Student: The target is a bacterial DRTGG domain-containing protein: MRLAEIVALLGSTELLTPGSDGAREVAGCFAADLMSEVLAFCDHGALLVTGLTNVQSVHTAEVVDAHAVLYVNGKKPDESVLALARSRGLPLLSTTLTMYEACGCLRMGGLAASTKKHGAVP

The starting minibinder is: GEEFRRLFSNLSEDDAGRLLTLFQAVEIWQGLKPEQVSERVIKKMLEQFKELREKARRAGPSDEAEAIFKEYYGKALAIYERKKASQ

Computed backbone of the complex, before any changes:
Amino acid sequence: MRLAEIVALLGSTELLTPGSDGAREVAGCFAADLMSEVLAFCDHGALLVTGLTNVQSVHTAEVVDAHAVLYVNGKKPDESVLALARSRGLPLLSTTLTMYEACGCLRMGGLAASTKKHGAVP
Amino acid sequence: GEEFRRLFSNLSEDDAGRLLTLFQAVEIWQGLKPEQVSERVIKKMLEQFKELREKARRAGPSDEAEAIFKEYYGKALAIYERKKASQ
């Protein structure tokens, strides 16, 4: 699913990075506010859905090879986080929807869960 | 925490945060089965380690910081080797 299609599907949602990022594809969705859960369970190519707008969301997305980050509850990261994401080629989006509303719409729109198979926790 | 900041104070705040995130990933991914982490992601992690090591070397790292870096990079290589052996 392309990010432009996600924006159209969700409504009340905007791409915070350059408009050419609308062509970026995501292979699934993973939602969490705790970045240790993202590291453990988020698979590569995912849309990361989170309420955490600080720099950790960008660092974690980079490490797990998430393809975009969607911030919920009308939250937007500050300019320093936006600048960092742009330097990494990481698209950022913001929606006024809650996490459950956004995930529900994405799932009904055909974006499946993106998660590692469950394994031993370290 | 404070120990990590002391050891890697020669990195920018952003690069120190990236390195900490990589260390956390290594700790978690060591406990996963090879099929649970893609080879693409593991290779990307190895490239990020190389980049951050080069940045740290330009700023003159301590022997202790270098030893910890080598330890975690060795763990990252072990994750990669298990992945390759599983294919």

Tutor: Every structure and change in binding here is computed, not measured.

Student: Does the binder swap R40E make the modelled association less stable?

Tutor: No, predicted stability is about the same. In helix 3, a salt bridge to target D65 gives way to neighbouring like charges, so that bridge seems dispensable. The starting design remains the parent.

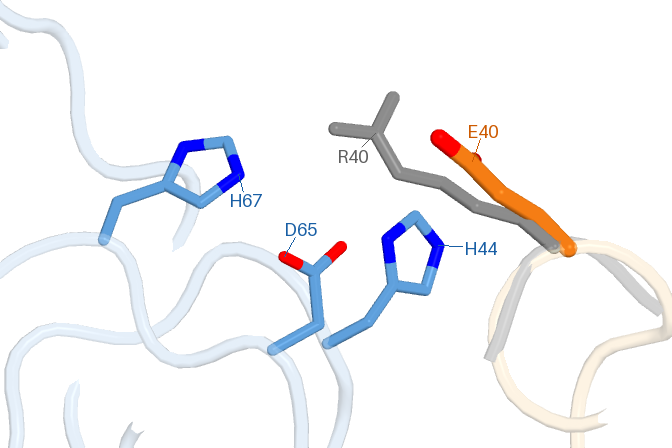
R40E near target H44, D65 and H67, with the old side chain gray, the new orange and target residues blue. Each close-up shows one of several predicted models, with close polar atoms joined by dashes; the text follows the consensus of the predictions, so the two can differ.

Student: Can I order Q36I without worrying about a predicted loss of binding?

Tutor: No, binding is expected to drop. This loop glutamine hydrogen-bonds to the backbone of target K117. Isoleucine touches more of that stretch but cannot form the bond, which may explain the loss.

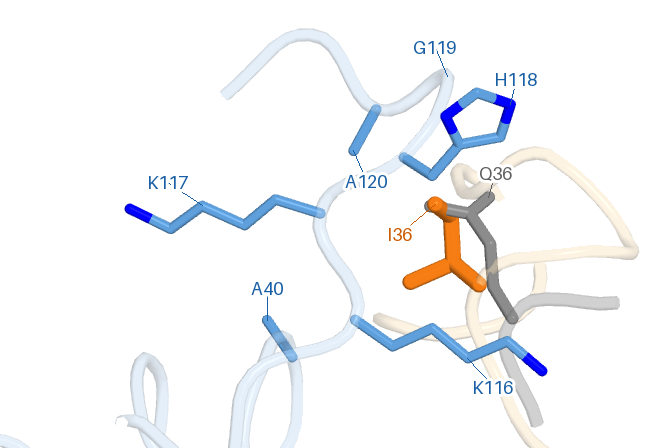
Q36I beside target K116, K117, G119 and A120.

Student: With R18A+K44Y, is the binder expected to become less sticky?

Tutor: Yes, it is predicted to be far less sticky. Helix 2 loses R18's salt bridge to target E62. In helix 3, tyrosine rests against target V63, giving up K44's bonds to D65 and the E62 backbone. Binder D14's polar contacts also disappear. Neither swap can be blamed alone.

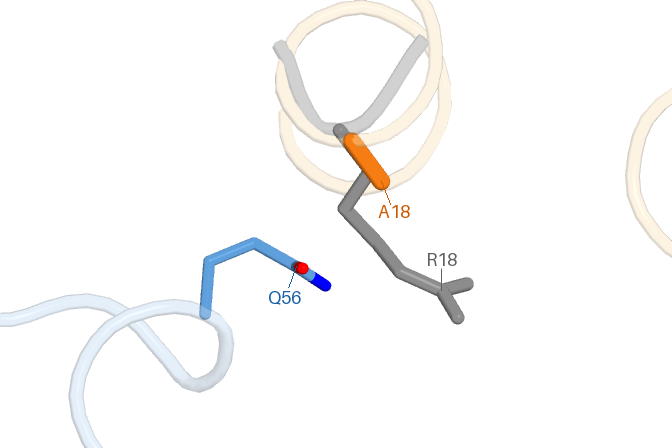
R18A near target Q56, with the old binder overlaid on the new pose.

Student: Does R18Q represent an improvement?

Tutor: No, predicted binding is neither better nor worse. Arginine pairs with target E62 but sits near the positive R88, whereas glutamine hydrogen-bonds to R88. That relief may offset losing the E62 bridge and binder D14's polar contacts.

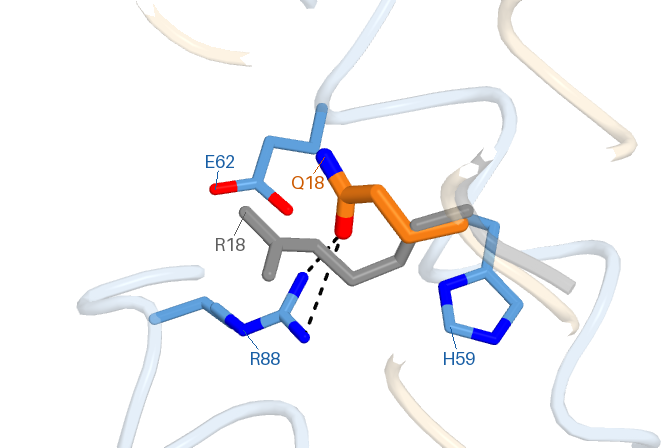
R18Q among target H59, E62 and R88.

Student: Relative to the parent, would Q48R be expected to raise or lower binding?

Tutor: Neither; predicted binding is about unchanged. This helix 3 position trades a hydrogen bond with target E62 for a salt bridge, while some contacts elsewhere fade. The parent stays.

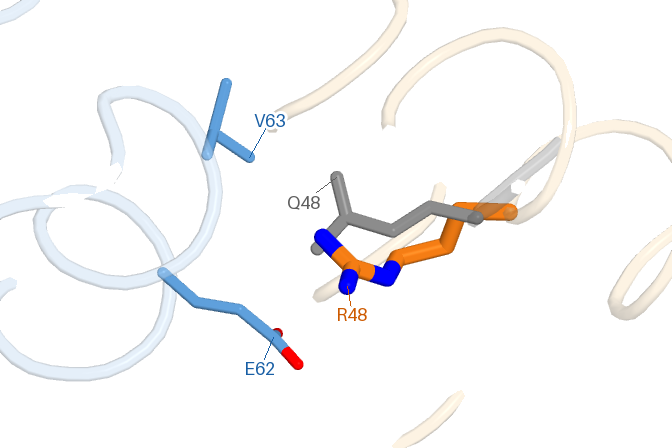
Q48R beside target E62 and V63.

Student: Is R18S+R40H predicted to make association less stable?

Tutor: No, the modelled association becomes more stable, and this variant becomes the parent. S18 hydrogen-bonds to target R88, and H40 to target D65. Binder D15 takes over the R88 salt bridge from D14, which also loses its bond to target H59. Removing a positive charge beside R88 plausibly helps, but R18Q did so without gain, and neither swap is tested alone.

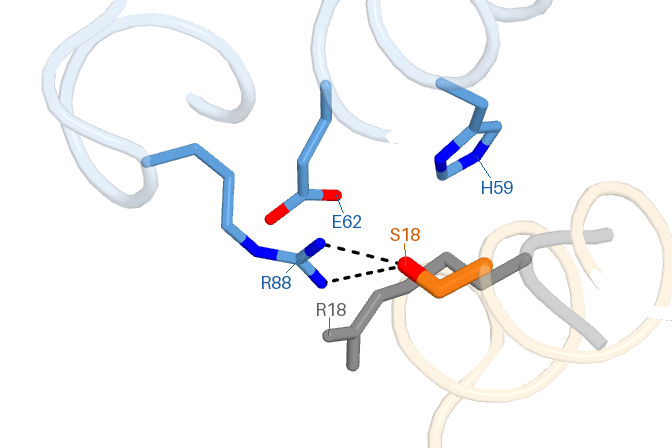
R18S among target H59, E62 and R88.

Student: Can I order D14L without risking predicted binding?

Tutor: No, binding is expected to drop sharply. Leucine touches target L84 from helix 2, as aspartate does, but binder D15 and S18 lose their bonds to target R88. The aspartate may support that polar cluster.

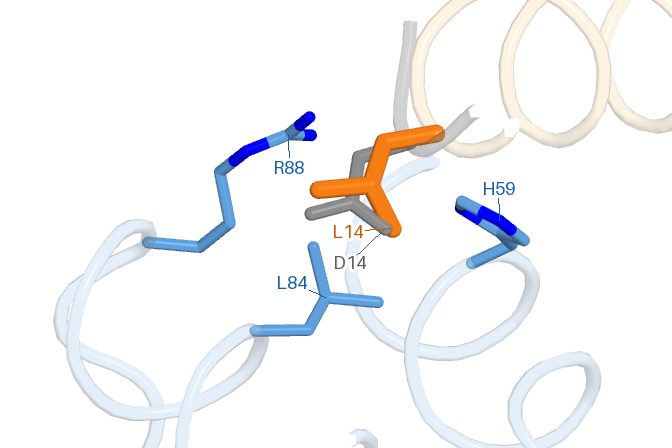
D14L near target H59, L84 and R88.

Student: Is the modelled binder less sticky with L22I+I28V?

Tutor: No, it is expected to be equally sticky. In helix 2, I22 only grazes target V63, and V28 keeps target L39 and A40 while losing S36. These nonpolar contacts seem to tolerate some trimming, but the swaps are not kept.

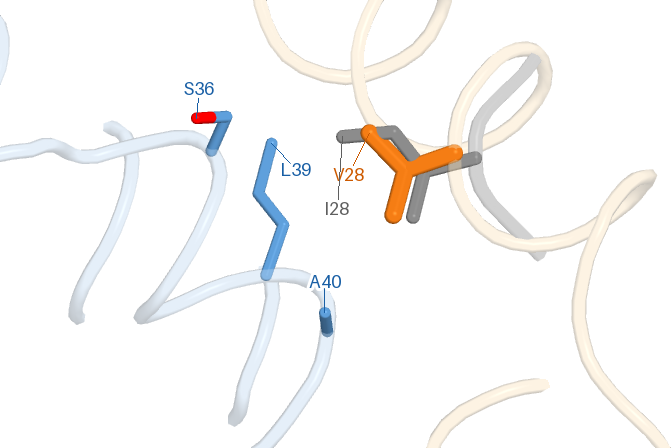
I28V against target S36, L39 and A40.

Student: Is T21Q an improvement?

Tutor: No, a large predicted regression. From helix 2, threonine nestles against target H59 and V63. Glutamine may be too long to fit, but the variant cannot be placed reliably on the target, so its contacts are unknown.

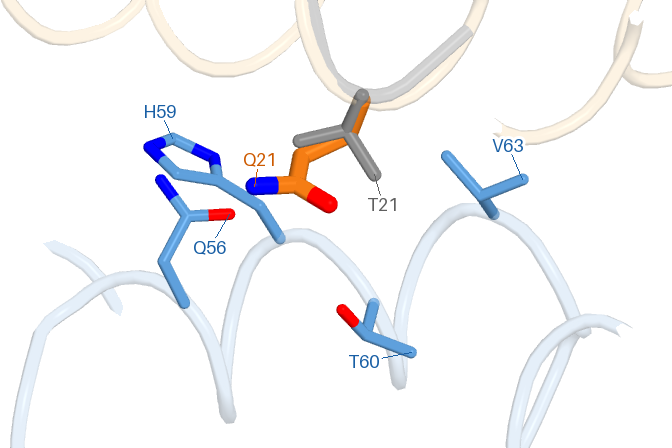
T21Q near target Q56, H59, T60 and V63, with the variant overlaid on the earlier pose.

Student: Would D14Y be expected to raise or lower binding?

Tutor: It is predicted to lower it. Tyrosine keeps target L84, reaches V55 and hydrogen-bonds to the S80 backbone. These additions apparently fail to make up for replacing a small, negative side chain.

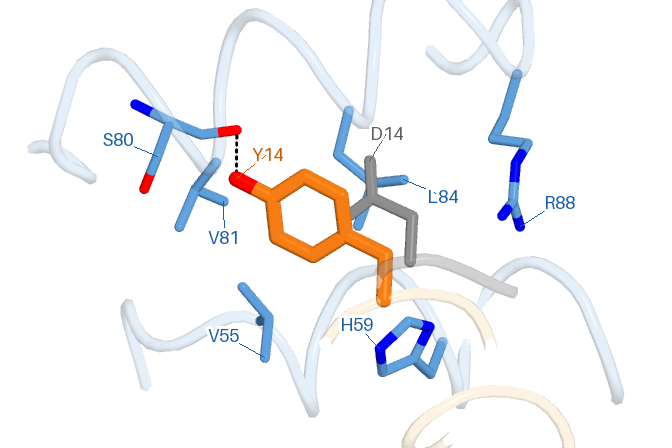
D14Y among target V55, H59, S80, L84 and R88.

Student: Does S18V destabilize the modelled association?

Tutor: No, computed stability is about the same. Valine gives up the hydrogen bond to target R88 and leans on H59, so that bond looks replaceable. The parent keeps serine.

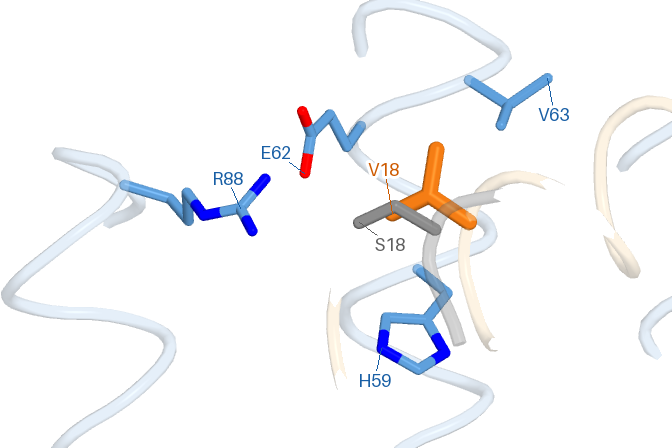
S18V among target H59, E62, V63 and R88.

Student: Can I order D14M without worrying?

Tutor: No, predicted binding drops. Methionine touches target L84 just as aspartate does, so the contacts don't explain it. Losing negative charge near target R88 would fit every replacement so far.

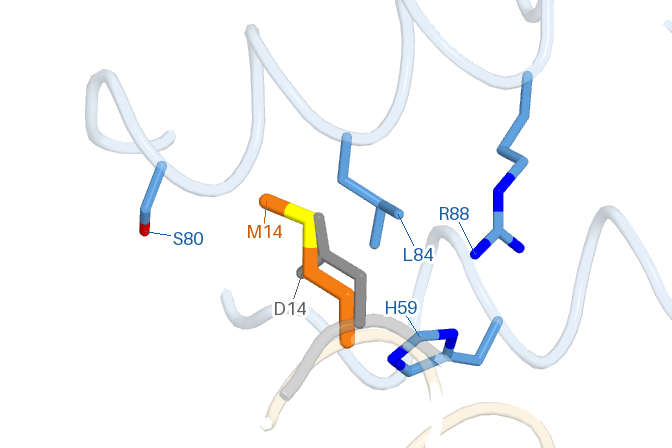
D14M near target H59, S80, L84 and R88.

Student: With W29K, is the binder expected to become less sticky?

Tutor: No, it is predicted to become stickier, so W29K joins the parent. Tryptophan touches target V63 and hydrogen-bonds to the L39 backbone. Lysine leaves V63 but bonds to the backbone of both L39 and A40, where a helix ends and free carbonyls may welcome a positive charge. Binder S18, T21 and L32 also gain contacts with target E62, L39 and F41, respectively.

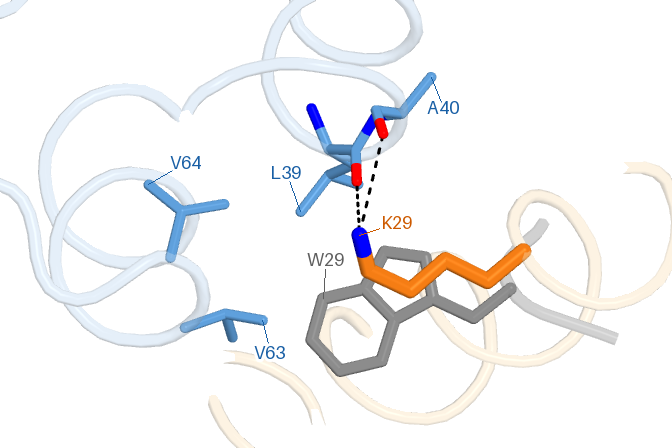
W29K beside target L39, A40, V63 and V64.

Student: Does G31K+Q48D improve computed binding?

Tutor: No, it is predicted to be neither better nor worse. Binder position 31 has no lasting target contact either way, and D48 loses glutamine's bond to the target E62 backbone. Binder K44 picks up that backbone while losing its bridge to target D65, perhaps an even trade. Neither swap is kept.

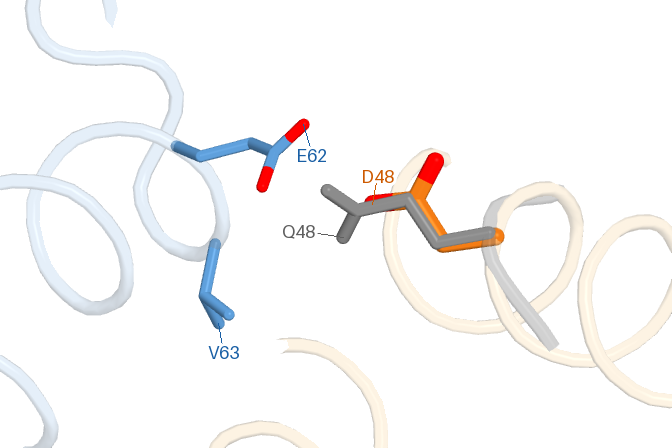
Q48D near target E62 and V63.

Student: On this parent, would D14Y be predicted to raise or lower binding?

Tutor: It is expected to lower it by a lot. Tyrosine leaves target L84 for V55 and H59, and the binder shifts. Despite new contacts elsewhere, binder D15 loses its bridge to target R88, and S18 its bonds to E62 and R88. The ring may be displacing this polar cluster.

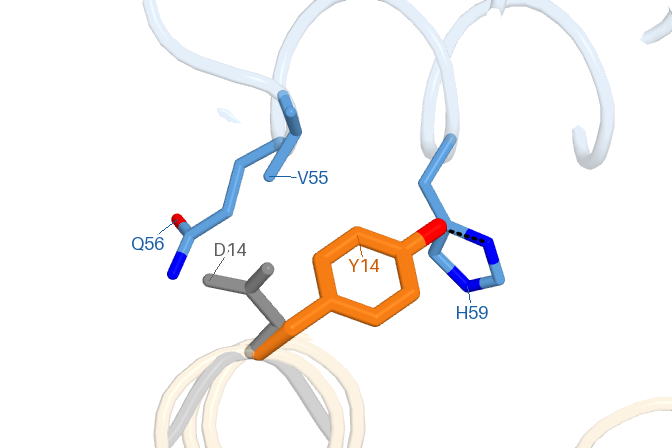
D14Y near target V55, Q56 and H59, with the old binder overlaid on the new pose.

Student: Does L32V+E35K make the modelled association less stable?

Tutor: No, predicted stability is about the same. In the binder's loop, valine retains leucine's contacts with target A40 and F41. Position 35 only brushes target K116 with either charge, which may be why the reversal is tolerated.

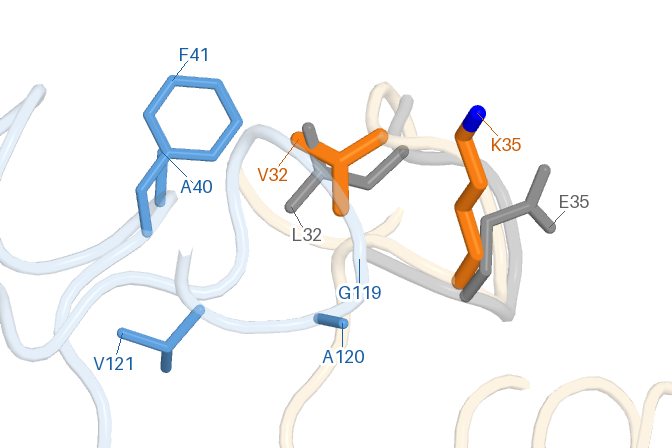
L32V and E35K near target A40, F41, G119, A120 and V121.

Student: Which design is best overall?

Tutor: The one carrying R18S+R40H+W29K, predicted to bind far better than the start, with a confidently modelled interface: GEEFRRLFSNLSEDDAGSLLTLFQAVEIKQGLKPEQVSEHVIKKMLEQFKELREKARRAGPSDEAEAIFKEYYGKALAIYERKKASQ

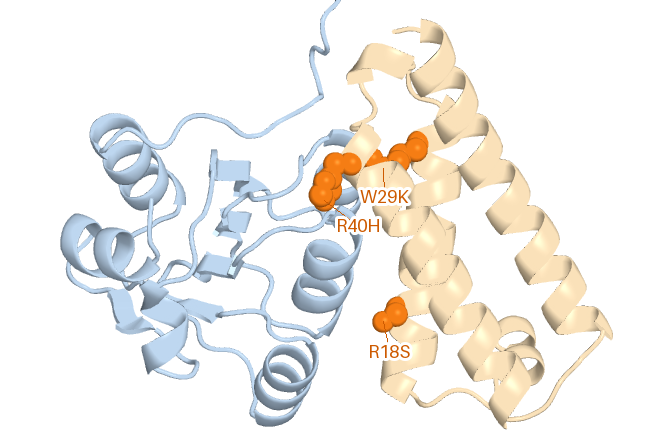
The final complex, with the target pale blue, the binder pale orange and side chains that differ from the start as orange spheres.

Student: What does this target want from a binder?

Tutor: The predictions favor compact T21 against target H59 and V63, with nonpolar residues at binder positions 22, 28 and 32 covering target V63, L39, A40 and F41. They also favor hydrogen bonds to the target's backbone, from K29 to L39 and A40 and from Q36 to K117.

Around target R88, they favor aspartates at binder positions 14 and 15 and a small neutral residue at 18, either serine or valine. Facing target D65, the best design has H40 and K44, though position 40 tolerates a charge reversal in the starting design. Binder positions 31, 35 and 48 also appear forgiving.

The swaps to avoid, on these predictions, are larger, uncharged residues at 14, glutamine at 21, isoleucine at 36 and the R18A+K44Y pair. Touching more of the target does not by itself improve predicted binding.